Engineer: The target is an RNase H type-1 domain-containing protein from the Microgenomates group: MKLSIFCDGGARGNPGPAATGFVVKDHTGHILHQHSEAIGTATNNVAEYRAVLSALQWLIPQLDARRYQLDAVNFFLDSALVVNQLNGRFKIKSAHLRDLIVQVKILESKVTAPITYTAIPRTQNSQADSLVNQALDSSFL

The starting binder is a nanobody: DVQLVESGGGLVQPGGSLRLSCAASESLANIDYMAWYRQGPGEQRELVAVISSEGRKKYADSVKGRFTISRDNAKNMVYLLMSNLRPEDTAVYYCNRWSPGPWGQGTQVTVSS

This is the structural model for those sequences.
Amino acid sequence: MKLSIFCDGGARGNPGPAATGFVVKDHTGHILHQHSEAIGTATNNVAEYRAVLSALQWLIPQLDARRYQLDAVNFFLDSALVVNQLNGRFKIKSAHLRDLIVQVKILESKVTAPITYTAIPRTQNSQADSLVNQALDSSFL
Amino acid sequence: DVQLVESGGGLVQPGGSLRLSCAASESLANIDYMAWYRQGPGEQRELVAVISSEGRKKYADSVKGRFTISRDNAKNMVYLLMSNLRPEDTAVYYCNRWSPGPWGQGTQVTVSS
């Protein structure tokens, strides 16, 4: 089975109130899972990384429980910067982002299926973007 | 597409030392992070050490104080110096440019009395 995981993160302000969202789909586009979460004050890039981290944190228990037998896990983000950093192509200058990518790579290594990261247009990431906005709109503060 | 070839593994007694090497097919100057991973028998692959192009290093807690990662950008080499080796360090060790794949063949390290 192949999973497609659409991730988005955003802040209202940079930094500002921030949230993450991700949507998990099978190869037919059926939604298997979705999640959103307010994460407090962060930058847009921190929120983008936290969305990937959140998706991996969800995925690993599913594999341990053998809920899915995966041939591949394909991540989609609308940030070319973050995608290129996750693929090892761009330097990471921010100390905070360096700490986050280390956490992502630790979790990534526990996934036995092949993983990909692909940049997509923001218009193709609308479901994940909606989840981010829901989390931000639901926040009292 | 950077090809990475790991070498320097072998059989060693507990408390011994080994130095692993990773030869890159292309210049490391444009590659920010280089990493060593390992996979023990029946284990998941784990991140062991990472080094940035500026020489910033991080280690897994299980190897801190015993392993040292280094890189030589002029020679397109990455190294892992392993000291005070323990049986639980037995694994295939992989070099990676911090991409999710493809993985090389790795180099086997076996720590046994």

With each chain numbered sequentially, where do they meet?

Analyst: The site spans the target's helical face from Arg98 to Lys110, a loop including Gly88, Lys91 and Ile92, and strand residues Ile115 and Tyr117. All three binder CDR loops and part of the framework touch it. The structures and binding effects are computed, and would need confirming by experiment.

Engineer: The start is our first reference. What does the binder substitution P100L do?

Analyst: Pro100 in CDR3 rests on target Ile115 and Tyr117. Leucine is predicted to be severely damaging, leaving no reliable pose. Proline's rigid ring may shape the loop.

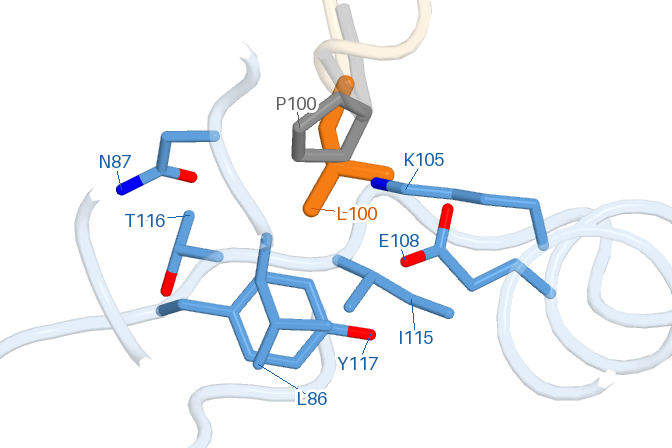
P100L near target Ile115 and Tyr117, with the old side chain gray, the new orange and target residues blue. These views use one predicted model apiece and draw its polar contacts as dashes; some don't hold up in repeat predictions, and the text doesn't count them.

Engineer: And I31L/R97Y/P100Y?

Analyst: Ile31 in CDR1 grazes target Gly88, Arg97 in CDR3 hydrogen-bonds to that glycine's backbone, and Pro100 covers the strand. The set is predicted to be severely damaging. No credible complex forms, perhaps again through losing proline.

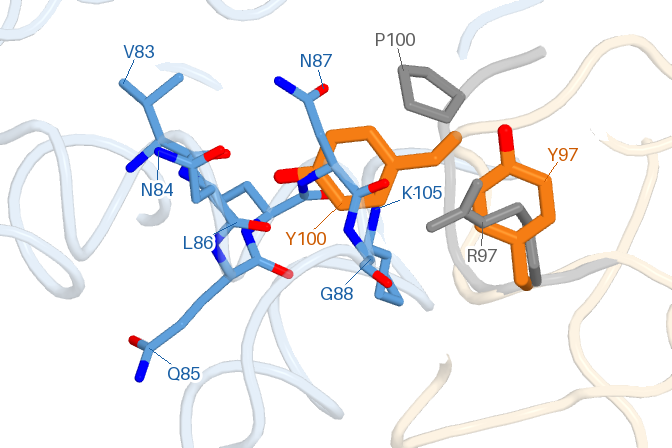
P100Y and R97Y overlaid on the earlier pose, near target Asn87 and Gly88.

Engineer: What about N30G/Y33F/K58Y?

Analyst: In CDR1, Asn30 brushes target Arg89 and Tyr33 lies against target Ile92 and Arg98. Lys58 in CDR2 salt-bridges target Asp99. This round is predicted to be strongly advantageous and becomes the reference. Gly30 has no steady contact, Phe33 meets target Arg98 and Ile101, and Tyr58 hydrogen-bonds to target Asp99 while covering target Val102. Binder Asp32 and Ser52 gain polar contacts with target Arg98. Better coverage of the hydrophobic helix face may help, though no substitution is isolated.

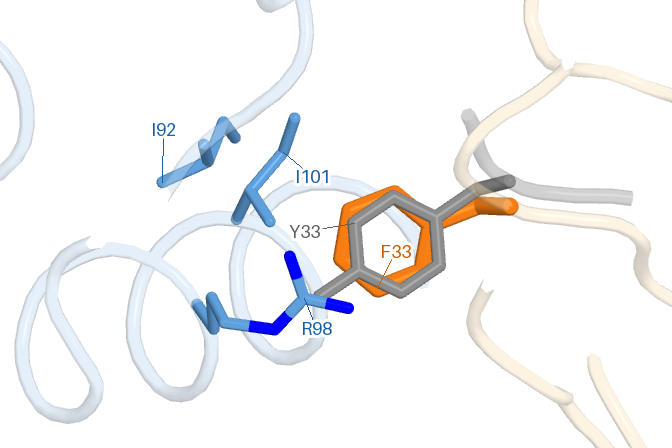
Y33F with target Ile92, Arg98 and Ile101.

Engineer: From there, F33N/S52R/E54L?

Analyst: All three contact target Arg98: Phe33 by packing, and CDR2's Ser52 and Glu54 by a hydrogen bond and a salt bridge. Replacing them is predicted to be severely damaging, with no dependable pose. Removing an acid and adding a positive charge beside arginine is plausibly unfavorable.

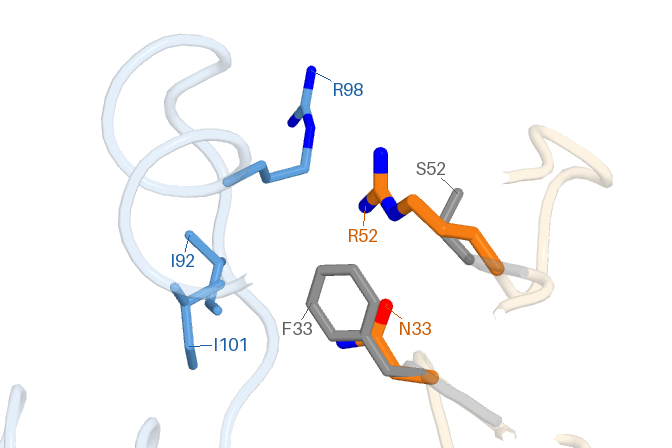
F33N and S52R with target Ile92, Arg98 and Ile101.

Engineer: What does D32G do?

Analyst: Asp32 in CDR1 touches the target at Lys91, the Ile92 backbone and, through a salt bridge, Arg98. Glycine is predicted to be highly damaging. The pose becomes uncertain, suggesting this reference depends on those contacts.

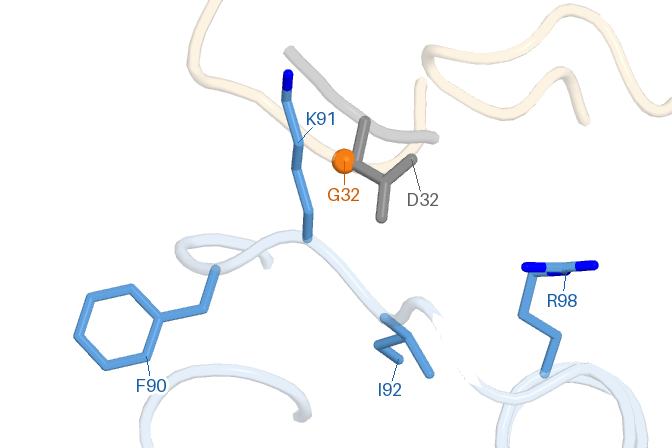
D32G with target Lys91, Ile92 and Arg98.

Engineer: And F33Y/S52G/S99G?

Analyst: Phe33 and Ser52 engage target Arg98, while Ser99 in CDR3 skims target Asn87. The combination is predicted to be damaging. Tyr33 keeps the ring's contacts, but the Ser52 hydrogen bond and binder Asp32's salt bridge disappear, probably loosening the hold on that arginine.

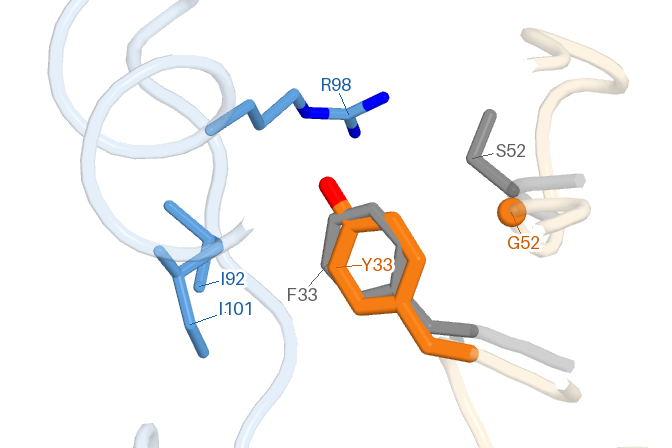
F33Y and S52G with target Ile92, Arg98 and Ile101.

Engineer: How about R56K/Y58K/S99R?

Analyst: Arg56 in CDR2 sits near the like-charged target Arg98, Tyr58 contacts target Asp99 and Val102, and Ser99 borders target Asn87. The prediction is severely damaging, without a settled pose. Losing the ring or crowding CDR3 could be responsible.

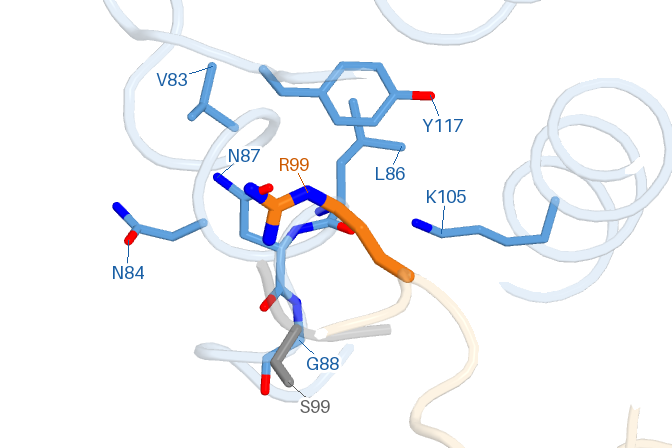
S99R overlaid on the earlier pose, near target Asn87 and Lys105.

Engineer: What happens with E54D?

Analyst: Glu54 pairs with target Arg98. Shortening it is predicted to be strongly damaging. Aspartate keeps the salt bridge, so the contacts don't explain the result.

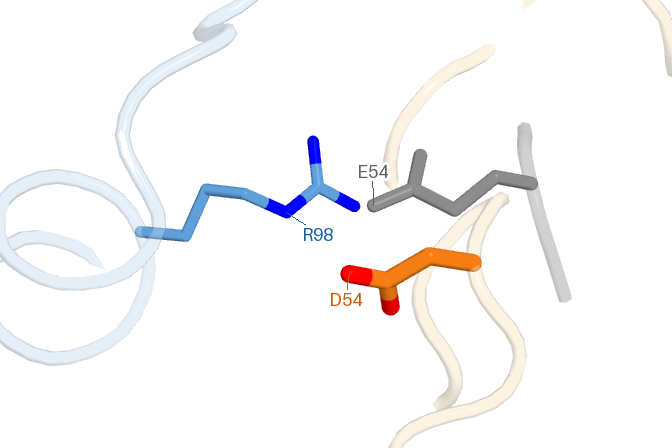
E54D with target Arg98.

Engineer: And W98F?

Analyst: Trp98 in CDR3 lies on target Ile101, Val102 and Lys105, with a backbone hydrogen bond to target Gly88. Phenylalanine is predicted to be advantageous, giving a new reference. It keeps those contacts and adds a backbone bond to target Lys105. Binder Phe33, Tyr58 and Pro100 gain packing against target Ile92, Ile106 and Ile115 respectively, although Tyr58 loses its hydrogen bond. The smaller ring may let the surfaces settle closer.

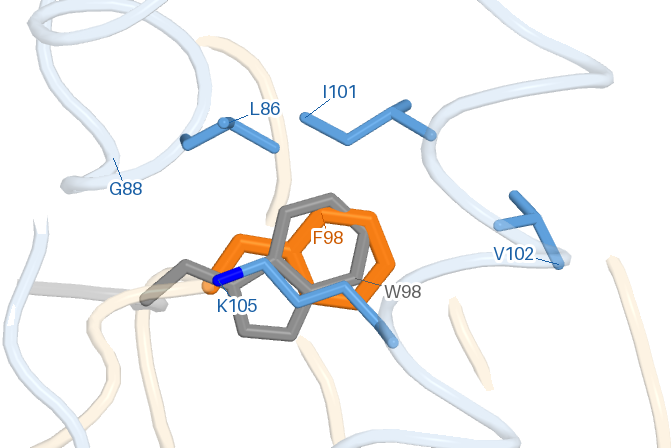
W98F with target Gly88, Ile101, Val102 and Lys105.

Engineer: What does D32G do on this reference?

Analyst: Asp32 still engages target Lys91, Ile92 and Arg98. Here glycine is predicted to be tolerated, with little change, and the reference keeps aspartate. Gly32 only brushes the target loop, while binder Ser53 gains packing on target Lys91. Possibly the fit around binder Phe98 makes Asp32 less necessary.

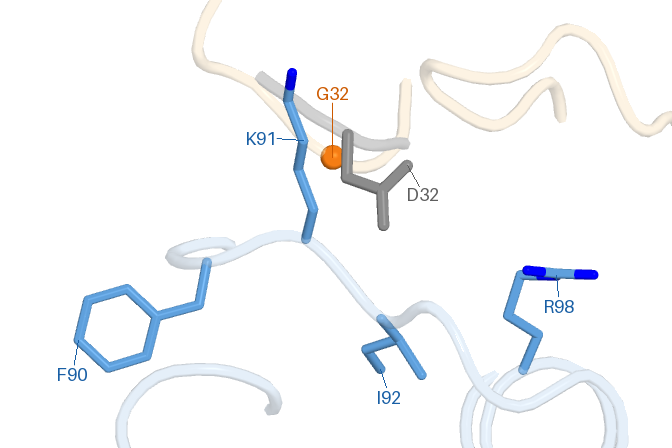
D32G with target Phe90, Lys91, Ile92 and Arg98.

Engineer: And D32S/S53T/F98T?

Analyst: Asp32 holds the target loop, Ser53 in CDR2 grazes target Lys91 and Arg98, and Phe98 covers the helix. Together the substitutions are predicted to be severely damaging. No reliable pose emerges, perhaps because threonine cannot fill the ring's space.

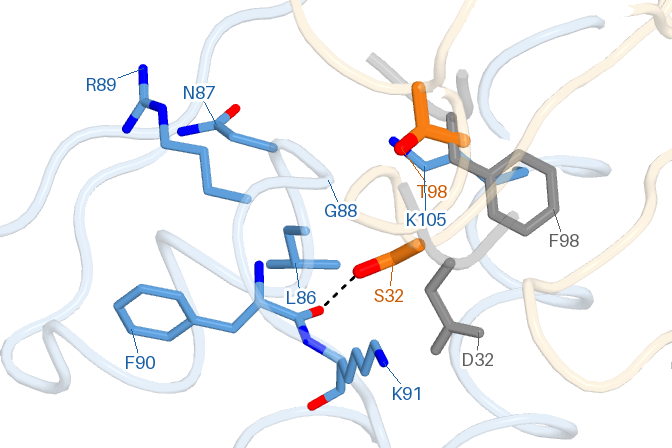
F98T and D32S with target Gly88, Lys91 and Lys105.

Engineer: What about S52T?

Analyst: Ser52 now only skims target Arg98. Threonine is predicted to be damaging. It brushes target Val102, while framework Tyr37 and Gln44 lose their contacts with target Ser109 and Lys110. The extra methyl may shift the whole binder.

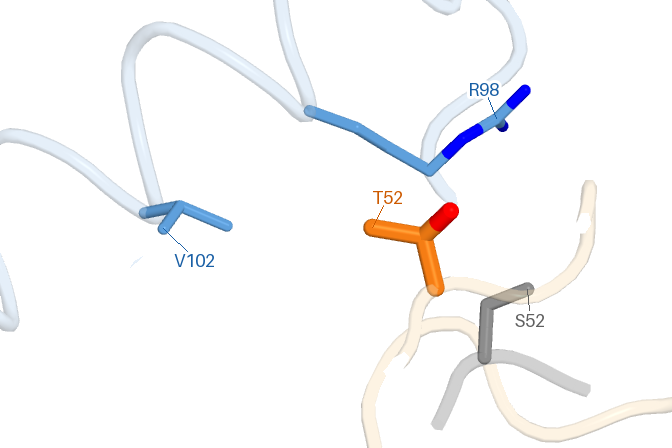
S52T with target Arg98 and Val102.

Engineer: How does S53E/R56H/F98T fare?

Analyst: Ser53 borders target Lys91, Arg56 now salt-bridges target Asp99, and Phe98 rests on the helix. This round is predicted to be highly damaging. Glu53 pairs with target Lys91 and His56 leans on target Arg98, but Thr98 misses target Ile101 and Val102. One new salt bridge apparently cannot offset the lost packing and the bridges lost from binder Arg56 and Asp32.

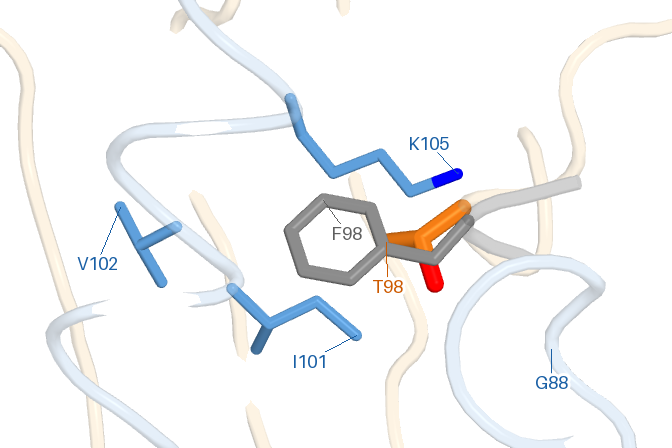
F98T with target Ile101, Val102 and Lys105.

Engineer: And D32G/S53R/F98Y?

Analyst: Asp32 and Ser53 face target Lys91 and Arg98, and Phe98 covers target Ile101 and Val102. The trio is predicted to be severely damaging, with no convincing complex. Charge repulsion at Arg53 or a buried tyrosine hydroxyl might contribute.

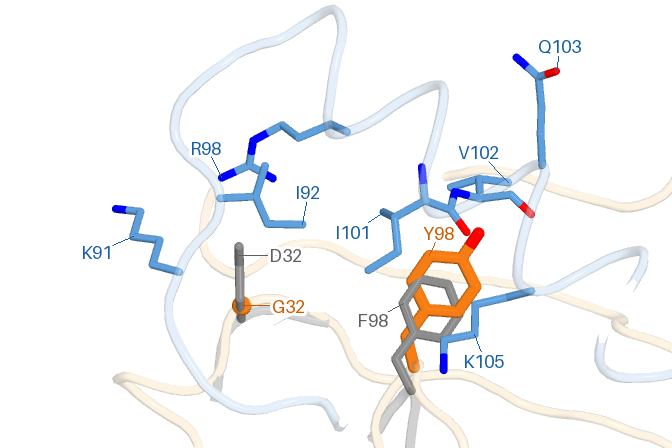
F98Y and D32G overlaid on the earlier pose, near target Lys91, Ile101 and Val102.

Engineer: What of F33Q/S53Y/P100N?

Analyst: Phe33 sits against target Ile92, Arg98 and Ile101, Ser53 near target Lys91, and Pro100 on the strand. The predicted effect is strongly damaging. All three replacements make only glancing contact, suggesting that the polar amides replace the two rings poorly.

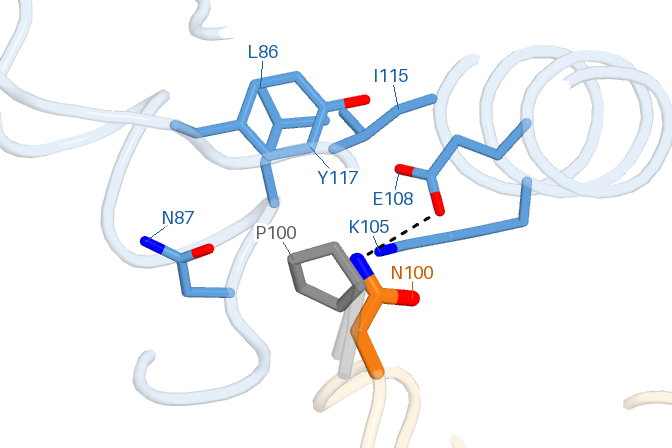
P100N with target Lys105, Glu108, Ile115 and Tyr117.

Engineer: And F98N alone?

Analyst: Phe98 covers target Ile101, Val102 and Lys105. Asparagine is predicted to be severely damaging, leaving no trustworthy pose. A small polar group probably cannot cover this hydrophobic patch.

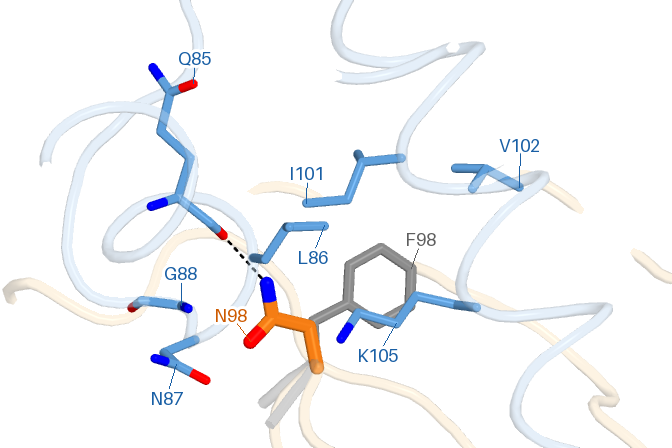
F98N with target Ile101, Val102 and Lys105.

Engineer: What does A29L do?

Analyst: Ala29 in CDR1 has no lasting target contact. Leucine is predicted to be tolerated, and the reference stays. Its backbone hydrogen-bonds to target Lys91, but the side chain seems to add little.

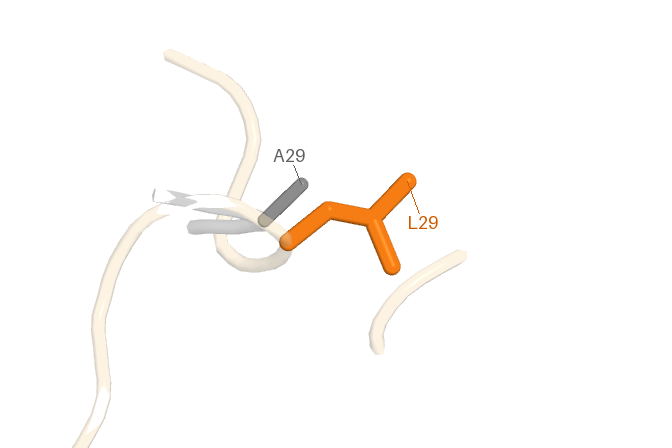
A29L, with no target residue close enough to draw.

Engineer: And D32V/F33L/F98W?

Analyst: Asp32 and Phe33 engage target Ile92 and Arg98, and Phe98 lies on the helix. The set is predicted to be severely damaging, with no clear pose. Earlier references accommodate tryptophan, so suspicion falls more on the CDR1 substitutions or the combination.

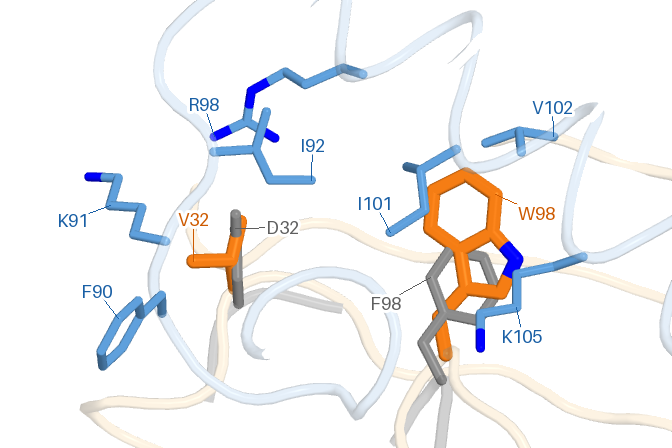
F98W and D32V overlaid on the earlier pose, near target Ile92, Arg98 and Ile101.

Engineer: Which design is best overall?

Analyst: N30G/Y33F/K58Y/W98F, predicted to be strongly advantageous over the start: DVQLVESGGGLVQPGGSLRLSCAASESLAGIDFMAWYRQGPGEQRELVAVISSEGRKYYADSVKGRFTISRDNAKNMVYLLMSNLRPEDTAVYYCNRFSPGPWGQGTQVTVSS

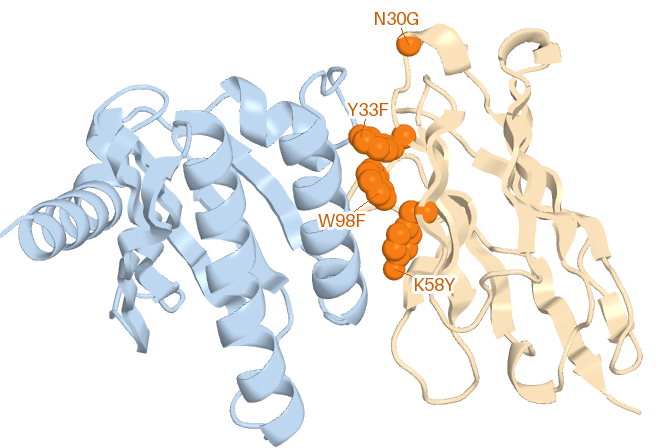
The final complex, with the target pale blue, the binder pale orange and side chains differing from the start as orange spheres.

Engineer: What does this target want from a binder?

Analyst: The predictions favor rings over its hydrophobic surface: binder Phe33 on target Ile92 and Ile101, Phe98 on target Ile101 and Val102, Tyr58 on target Val102 and Ile106, and Pro100 on the strand. Beside these they favor complementary charges, with binder Glu54 and Asp32 at target Arg98 and binder Arg56 at target Asp99, though the need for Asp32 depends on context. Framework contacts at target Ser109 and Lys110 appear worth preserving. On the binder, they disfavor small polar residues at 98, leucine at 100, threonine at 52 and a shorter acid at 54.